# Reading a nanobody interface on a PBP-family protein

A phenylalanine in a loop of the target, a PBP-family phospholipid-binding protein from Cohaesibacter, forms a greasy patch with methionine, isoleucine and leucine side chains. The binder facing it is a 121-residue nanobody. All structures and binding effects here are computed predictions, not experimental findings.

Target: MQLISPDFKNGDPLPQKSVSQGLGGEDLSPTLQWSGVPAEAKSLALTCYDPDAPTGSGFWHMIITNIPVSESGEISSATLPASAKSALNDAGTENFTGAYPPPDDPAHRYIFTLHALSLDEIEPDGMTGAYVRFNIMRNQLASASITGLFKNNG

Starting binder: QVQLQESGGGLVQAGGSLRLSCAASGRTSSLGLMGWFRQAPGTEREFVAAIIVKSERTYYADSVKGRFTISIDKAKNTVYLQMNSLKPEDTAVYYCAAKDSPWNINRAKYWGQGTQVTVSS

The two are predicted to dock like this:
């Protein structure tokens, strides 16, 4: 199972469109492309997590469940599949929230992970990102990640 | 608070071109995402194209890439769909859709009434 993006390579700077509007970005998730999803998968989930955020528990930028299974495919935040559902991220929205790390910090990691699940669905309503992640991990058949880096030069 | 009005549909021969327009009125300053869907008889409504109002970034369904172009005239609050190299399978009612944020056009808040496009062989 692989996850790539036409917008950036793993370990590269996060694309500018995925930076917060408060720093001149657009709050748009990068386009993500996958291949090699296990045949047993019943649904996909997609998350973006910053483990470096100074909150004591990281920062969930995006939490999407109920993405239809395909062996390979593509998704962008503007045109999610009709079945897709979102949890509130740590900014309190159901959207992708762009990168806005503190200016004194070293670059933060923005980890996009696609999860192949043995469940047909996860209902994210009323759950935190951490609790959605807990349910994902209990039912995960495979995962793939791509990481972008961003430093706020203040 | 936003009304969408499509125009420009009609009958066209395969290989031909057609341009759809969607005029937005009302509280249009809050719009973040606009786009087009289509529905043929006996099928589910499907995504065609979307544009982010502020940045004008565009997104297309695979079935229309290279043939259709979405654009916006911000001064007129009007979104266009230029449809080239039309095929009979493009026959559908085309709907304009809009949303206050640039997130997930399938959750669009505002919808037009639709305009018929018929492509004859």
């Amino acid at each position: 199972m692989q996850l790539i993006s036409p917008d950036f390579k793993n370990g590269d700077p996060l694309p500018q469109k995925s930076v917060s509007q408060g720093l001149g970005g657009e709050d748009l998730s990068p386009t993500l492309q996958w291949s090699g999803v296990p045949a047993e998968a019943k649904s996909l989930a997609l998350t973006c997590y910053d483990p470096d955020a100074p909150t004591g528990s990281g920062f969930w930028h995006m939490i999407i469940t109920n993405i239809p299974v395909s062996e390979s495919g593509e998704i962008s935040s503007a045109t999610l599949p009709a079945s897709a559902k979102s949890a509130l991220n740590d900014a309190g929205t159901e959207n992708f929230t762009g990168a806005y790390p503190p200016p004194d910090d070293p670059a933060h990691r923005y980890i996009f992970t696609l999860h192949a699940l043995s469940l047909d669905e996860i209902e994210p309503d009323g759950m935190t990102g951490a609790y959605v992640r807990f349910n994902i991990m209990r039912n995960q058949l495979a995962s793939a990640s791509i990481t972008g880096l961003f430093k706020n030069n203040g | 608070q936003v009304q969408l009005q499509e125009s420009g549909g009609g009958l066209v021969q395969a290989g031909g071109s057609l341009r759809l327009s969607c005029a937005a009125s009302g509280r249009t300053s809050s719009l973040g995402l606009m786009g087009w869907f289509r529905q043929a008889p006996g099928t589910e409504r499907e995504f065609v194209a979307a544009i982010i109002v502020k940045s004008e970034r565009t997104y297309y369904a695979d079935s229309v890439k290279g043939r259709f172009t979405i654009s916006i005239d911000k001064a007129k609050n009007t979104v266009y769909l230029q449809m080239n190299s039309l095929k009979p399978e493009d026959t559908a009612v085309y709907y304009c859709a809009a949303k206050d944020s640039p997130w997930n056009i399938n959750r669009a808040k505002y919808w037009g009434q639709g305009t018929q496009v018929t492509v004859s062989s």

Numbering is sequential along each chain, with no antibody scheme applied. The binder's CDR3 places Trp103 against target Phe96 and its neighbours, then runs alongside target residues 77 to 82. Its CDR2 faces target Lys17, Glu26 and Leu28. Each trial alters the binder and is compared with the parent sequence, the best design so far.

## The greasy patch and its surroundings

True or false: p.Ala50Thr + p.Ser55Arg + p.Trp103Ile would boost predicted affinity for the target.

Result: False; predicted affinity falls sharply, and no reliable pose emerges. In the parent, Trp103 lies against target Met62, Ile64, Leu80 and Phe96, Ser55 hydrogen-bonds to target Glu26, and Ala50 grazes target Thr79. Isoleucine may be too small to replace the broad ring, though any of the substitutions could contribute.

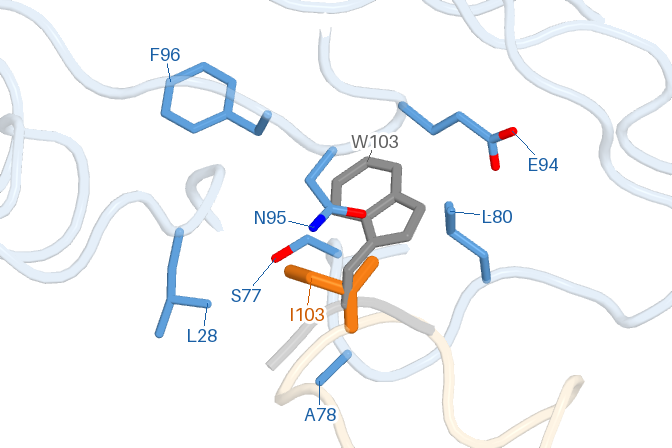
The p.Trp103Ile substitution near target Leu80, Asn95 and Phe96, with the old side chain gray, the new orange and target residues blue. Throughout, dashed lines are the polar contacts of just the one model drawn; only those that persist from model to model count as bonds in the text.

Hypothetically, would p.Gly32Ala + p.Asp100Glu make modelled binding worse or better?

Result: Better. Neither position holds a steady target contact before or after, and binder Arg107 loses its hydrogen bond to the backbone of target Ala84. The contacts do not explain the gain. Both substitutions enter the parent sequence.

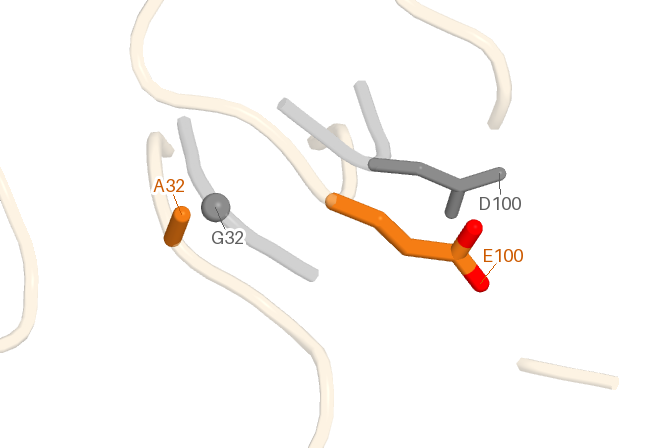
The p.Gly32Ala + p.Asp100Glu substitutions, with no target residue close enough to draw.

## The CDR3 backbone

Does predicted binding get worse or better with p.Lys54Phe + p.Asn104Ser + p.Ile105Tyr?

Result: Much worse, most likely, as the model cannot settle on a complex. Binder Lys54 has no steady contact, but Asn104 pairs backbone to backbone with target Ser77 and Ala78, and Ile105 with Ala78. Their side chains rest on target Leu80 and Thr79, respectively. Changing those supports may unseat the backbone pairing.

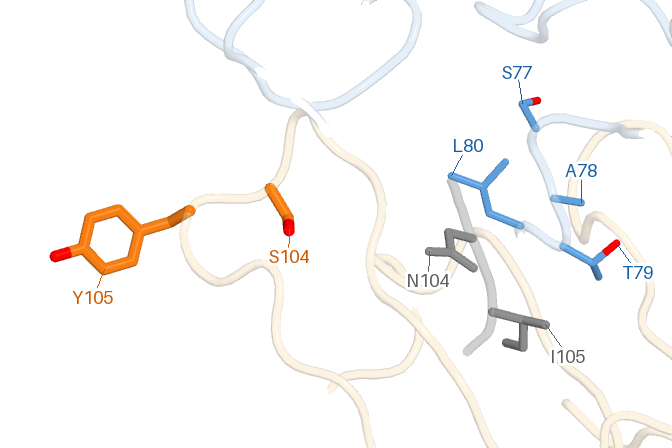
The p.Asn104Ser + p.Ile105Tyr substitutions laid onto the parent's pose, beside target Ser77 to Leu80.

What is the predicted binding outcome of p.Ser101Gln + p.Pro102His + p.Asn104Leu?

Result: A large reduction, with no dependable pose. In the parent, Ser101 brushes target Asn95, Pro102 rests on target Leu28, and Asn104 hydrogen-bonds to the backbone of target Leu80. Leucine's side chain cannot form hydrogen bonds, which is one possible cost.

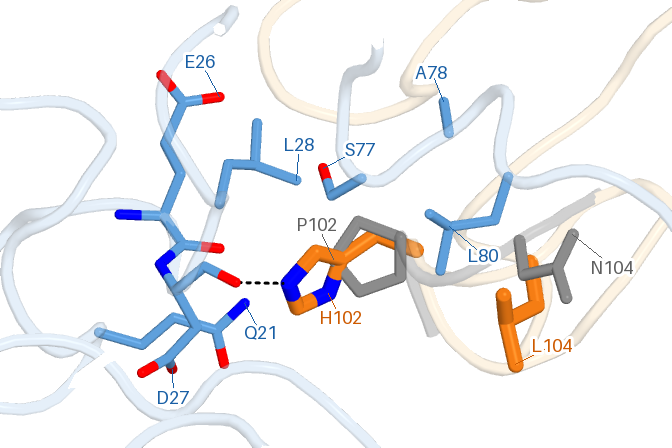
The p.Pro102His + p.Asn104Leu substitutions near target Leu28, Ser77 and Leu80.

## The rim around target Glu26 and Leu28

True or false: p.Arg57Lys + p.Pro102Gly would raise computed affinity.

Result: False; computed affinity drops steeply, and the binder's placement becomes uncertain. Binder Arg57 forms a salt bridge with target Glu26 while lying near the like-charged target Lys17. Lysine keeps the charge but shortens the reach. Glycine removes the side chain that covers target Leu28 and may loosen CDR3.

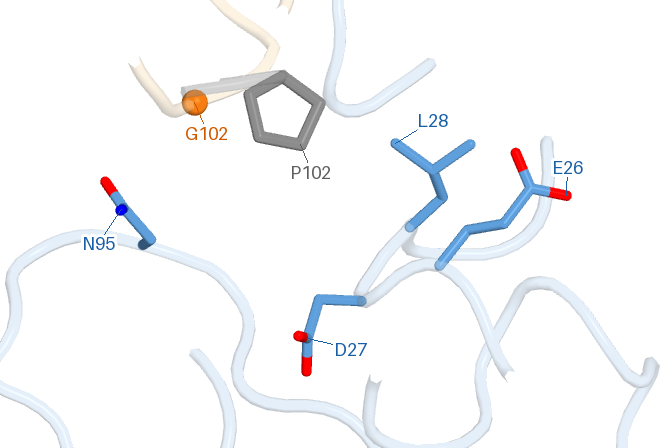
The p.Pro102Gly substitution laid onto the parent's pose, near target Glu26 and Leu28.

Would p.Ser55Gly + p.Arg57Asp + p.Tyr59Asn make this binder worse or better at binding in the model?

Result: Far worse, with no trustworthy pose. Binder Ser55 and Arg57 both engage target Glu26, while Tyr59 covers target Ser76 and Ala78. The variant removes a hydroxyl and an aromatic ring, and it puts a negative charge where the glutamate could repel it.

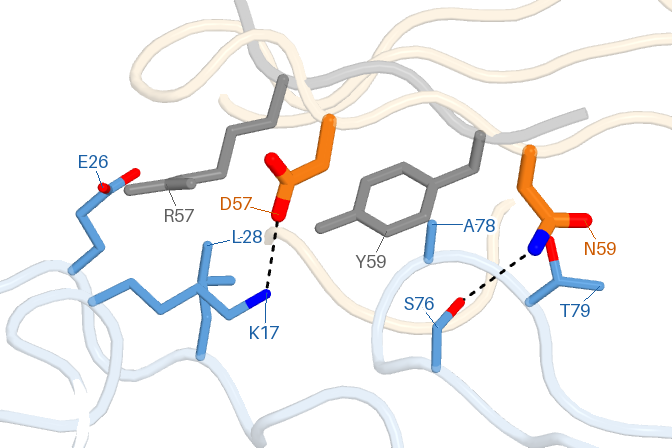
The p.Tyr59Asn + p.Arg57Asp substitutions near target Lys17, Glu26, Ser76 and Ala78.

## Where the rim meets the patch

Can you tell whether predicted binding gets worse or better with p.Arg57Tyr + p.Trp103Phe + p.Arg107Lys?

Result: Better, most likely. Binder Tyr57 lies against target Lys17, Glu26 and Leu28, giving up the salt bridge but also the like-charge pairing. Phe103 keeps most of tryptophan's neighbours and adds target Ser86, while losing target Met62 and a hydrogen bond to the backbone of target Glu94. Lys107 only skims target Ala84, whereas the parent's Arg107 forms a salt bridge with Glu94.

Better ring packing and less repulsion may outweigh the lost polar bonds, but no single substitution can claim the credit. All three join the parent sequence.

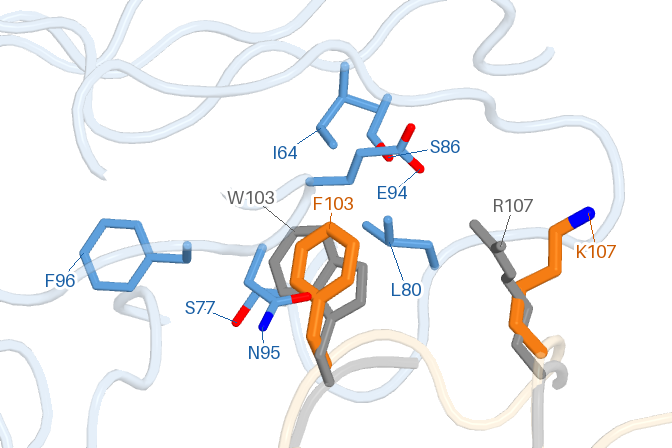
The p.Trp103Phe + p.Arg107Lys substitutions with target Ile64, Leu80, Ser86, Glu94 and Phe96.

What does the model predict for binding with p.Ile52Leu + p.Pro102Ile + p.Ile105Leu?

Result: A large reduction, without a credible complex. Binder Ile52 and Pro102 both touch target Leu28, and Ile105 sits on target Thr79. Every replacement is still hydrophobic, which suggests that shape matters as well as greasiness.

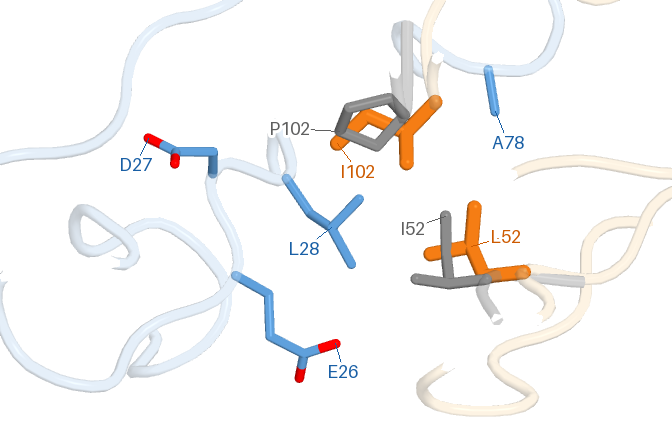
The p.Pro102Ile + p.Ile52Leu substitutions near target Leu28 and Ala78.

True or false: p.Tyr59Gln + p.Pro102Trp + p.Phe103Lys would strengthen predicted binding.

Result: False; predicted binding weakens greatly, and no pose is convincing. Binder Tyr59, which now spans target Ser76, Ala78 and Thr79, loses its ring. Tryptophan may crowd target Leu28 where proline fits, and lysine brings a charge to the greasy patch, where burying it would probably be costly.

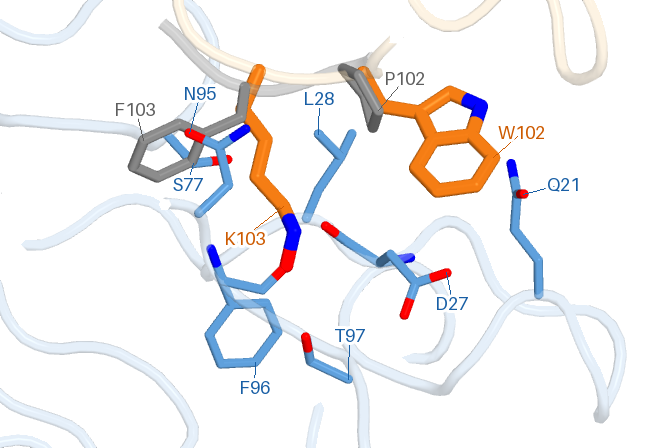
The p.Phe103Lys + p.Pro102Trp substitutions near target Leu28, Asn95 and Phe96.

Hypothetically, would p.Ser55Leu + p.Pro102Arg leave modelled binding worse or better?

Result: Far worse. Binder Arg102 keeps proline's contact with target Leu28 and adds both a salt bridge to target Glu26 and a hydrogen bond to its backbone. Leu55 still touches Glu26 but loses serine's hydrogen bond. A greasy group beside a carboxylate may be unfavorable, yet these contacts hardly explain so large a drop.

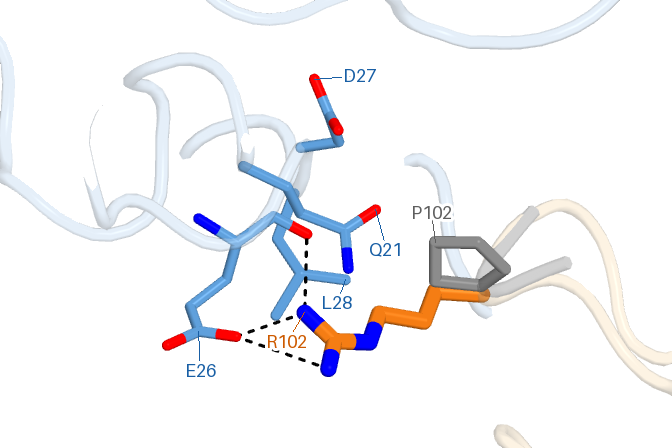
The p.Pro102Arg substitution with target Gln21, Glu26, Asp27 and Leu28.

Is binding expected to get worse or better with p.Lys54Asn + p.Phe103Leu?

Result: Much worse, most likely. Binder Asn54 loses lysine's faint touch on target Gly25 and Glu26, and Tyr57 loses target Leu28. Leu103 retains only target Ser77 and Asn95, leaving Ile64, Leu80 and Phe96 behind. The smaller side chain apparently fails to fill the patch.

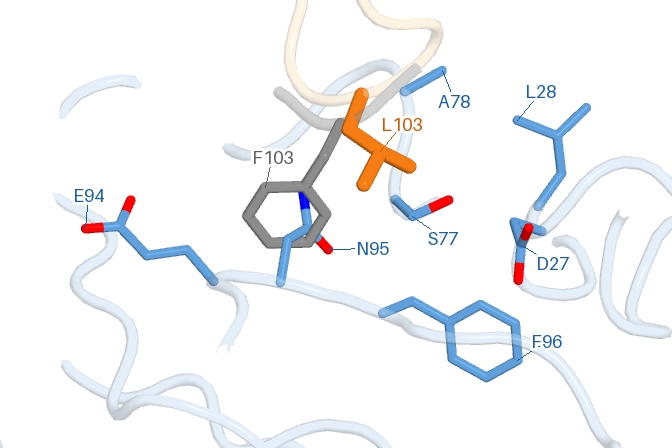
The p.Phe103Leu substitution near target Ser77, Asn95 and Phe96.

What is the computed binding outcome of p.Glu56Asp + p.Pro102Lys?

Result: An improvement. Binder position 56 has no steady contact either way. Lys102 maintains proline's packing against target Leu28 and adds a salt bridge and a backbone hydrogen bond to target Glu26. Lysine's hydrocarbon stem and charged tip plausibly suit this pair. Arginine makes similar contacts in a losing variant, however, so the difference may lie in side-chain shape or the accompanying substitutions. Both changes are carried forward.

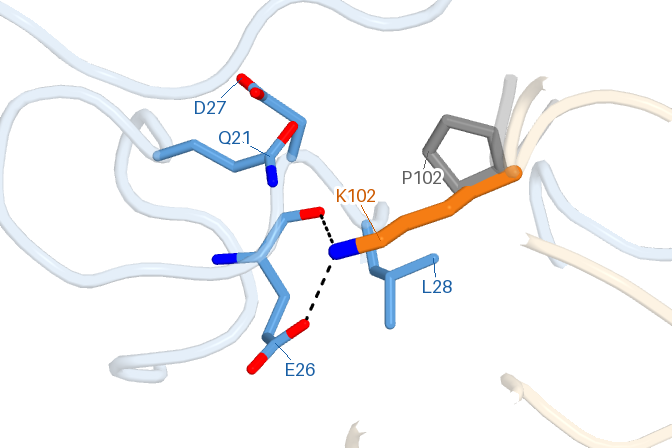
The p.Pro102Lys substitution with target Gln21, Glu26, Asp27 and Leu28.

## Target residues 77 to 82 and their neighbours

True or false: p.Leu33Gln + p.Ser55Thr + p.Ile105Leu would increase predicted affinity.

Result: False; predicted affinity falls a long way, with no reliable placement. Binder Leu33 and Ile105 rest on target Ala78 and Thr79, respectively, while Ser55 now only grazes target Glu26. A polar glutamine and a differently branched leucine may disturb that small nonpolar surface.

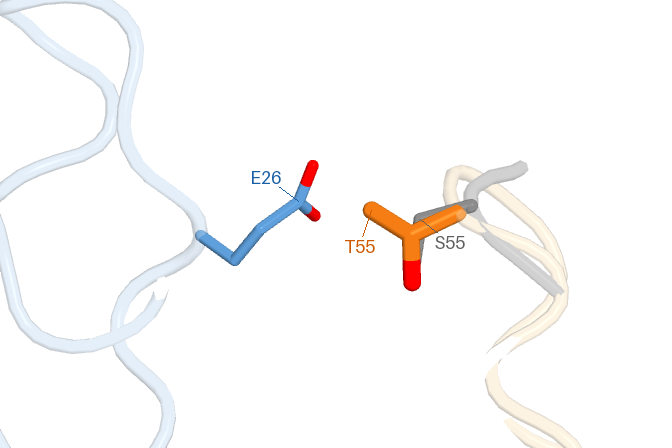
The p.Ser55Thr substitution laid onto the parent's pose, beside target Glu26.

Would p.Phe103Trp + p.Asn104Gly + p.Asn106Tyr make predicted binding worse or better?

Result: Far worse. Binder Gly104 preserves the backbone pairing but loses asparagine's contact with target Leu80. Tyr106 spreads over target Thr79 to Ala82, giving up a hydrogen bond to the Leu80 backbone. Binder Lys107 gains contacts with target Ala82 and Ala84, while Ile105 loses Thr79. Trp103, unlike phenylalanine, reaches only target Ser77 and Asn95. Since tryptophan fills the patch in the starting design, its changed surroundings may be responsible.

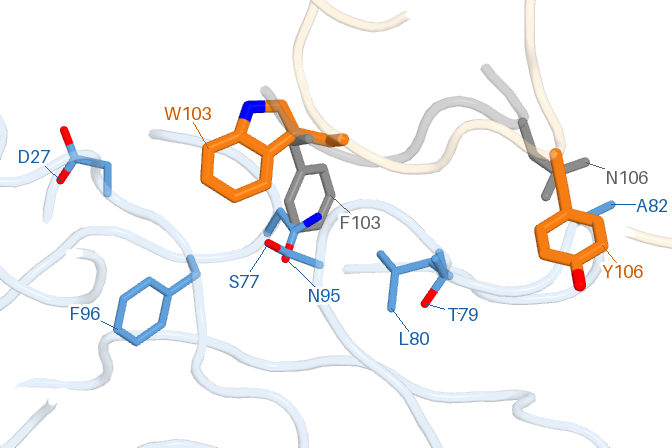
The p.Phe103Trp + p.Asn106Tyr substitutions near target Ser77, Leu80, Ala82 and Phe96.

Does modelled binding get worse or better with p.Ser55Thr + p.Phe103Ile?

Result: Much worse, most likely, and the pose is unresolved. Binder Ser55 has only a light touch on target Glu26, whereas Phe103 contacts target Ile64, Leu80, Ser86 and their neighbours. Losing the ring is the likelier cause, although threonine's effect is not isolated.

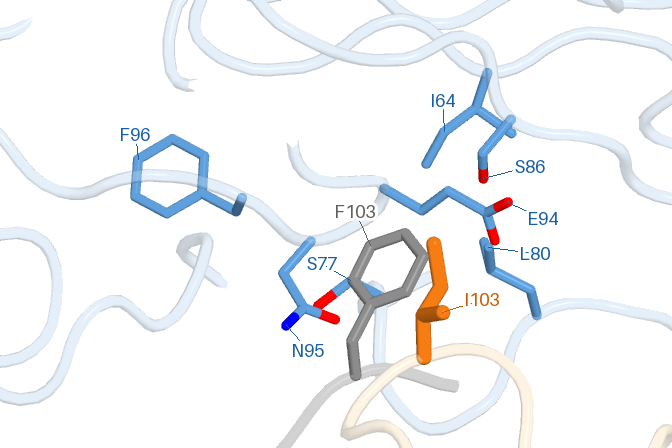
The p.Phe103Ile substitution near target Ile64, Leu80 and Phe96.

## The whole interface

The best design carries p.Gly32Ala + p.Glu56Asp + p.Arg57Tyr + p.Asp100Glu + p.Pro102Lys + p.Trp103Phe + p.Arg107Lys. It is predicted to bind far better than the start, with a confidently modelled interface.

Final binder: QVQLQESGGGLVQAGGSLRLSCAASGRTSSLALMGWFRQAPGTEREFVAAIIVKSDYTYYADSVKGRFTISIDKAKNTVYLQMNSLKPEDTAVYYCAAKESKFNINKAKYWGQGTQVTVSS

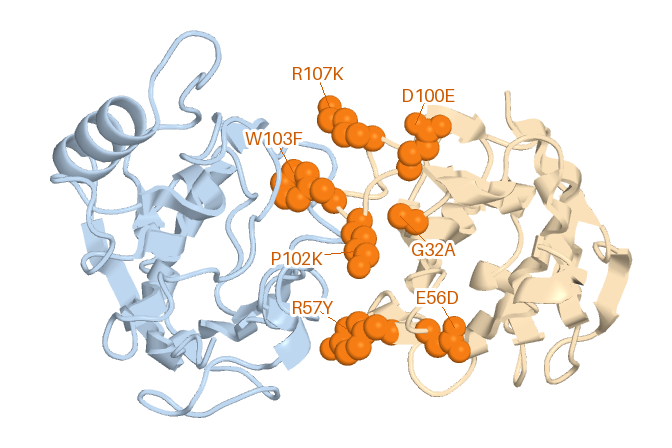
The final complex, with the target pale blue, the binder pale orange and side chains that differ from the start as orange spheres.

The predictions favor an aromatic ring at binder position 103, with phenylalanine against target Ile64 and Leu80. They favor keeping binder Asn104, Ile105 and Asn106, which hydrogen-bond to the backbone of target Ser77, Ala78 and Leu80. Binder Leu33, Phe47 and Tyr59 add hydrophobic cover over target Ala78 and Thr79.

At the rim, the favored design uses Lys102 to reach target Glu26, Ile52 against target Leu28, and an uncharged Tyr57 against target Lys17. Its framework Lys65 forms a salt bridge with target Glu74.

The predictions discourage aliphatic or charged side chains at binder position 103, an acid at 57, and replacing Ser55, Tyr59, Asn104 or Ile105. Because every trial combines substitutions, these preferences are inferences from whole variants.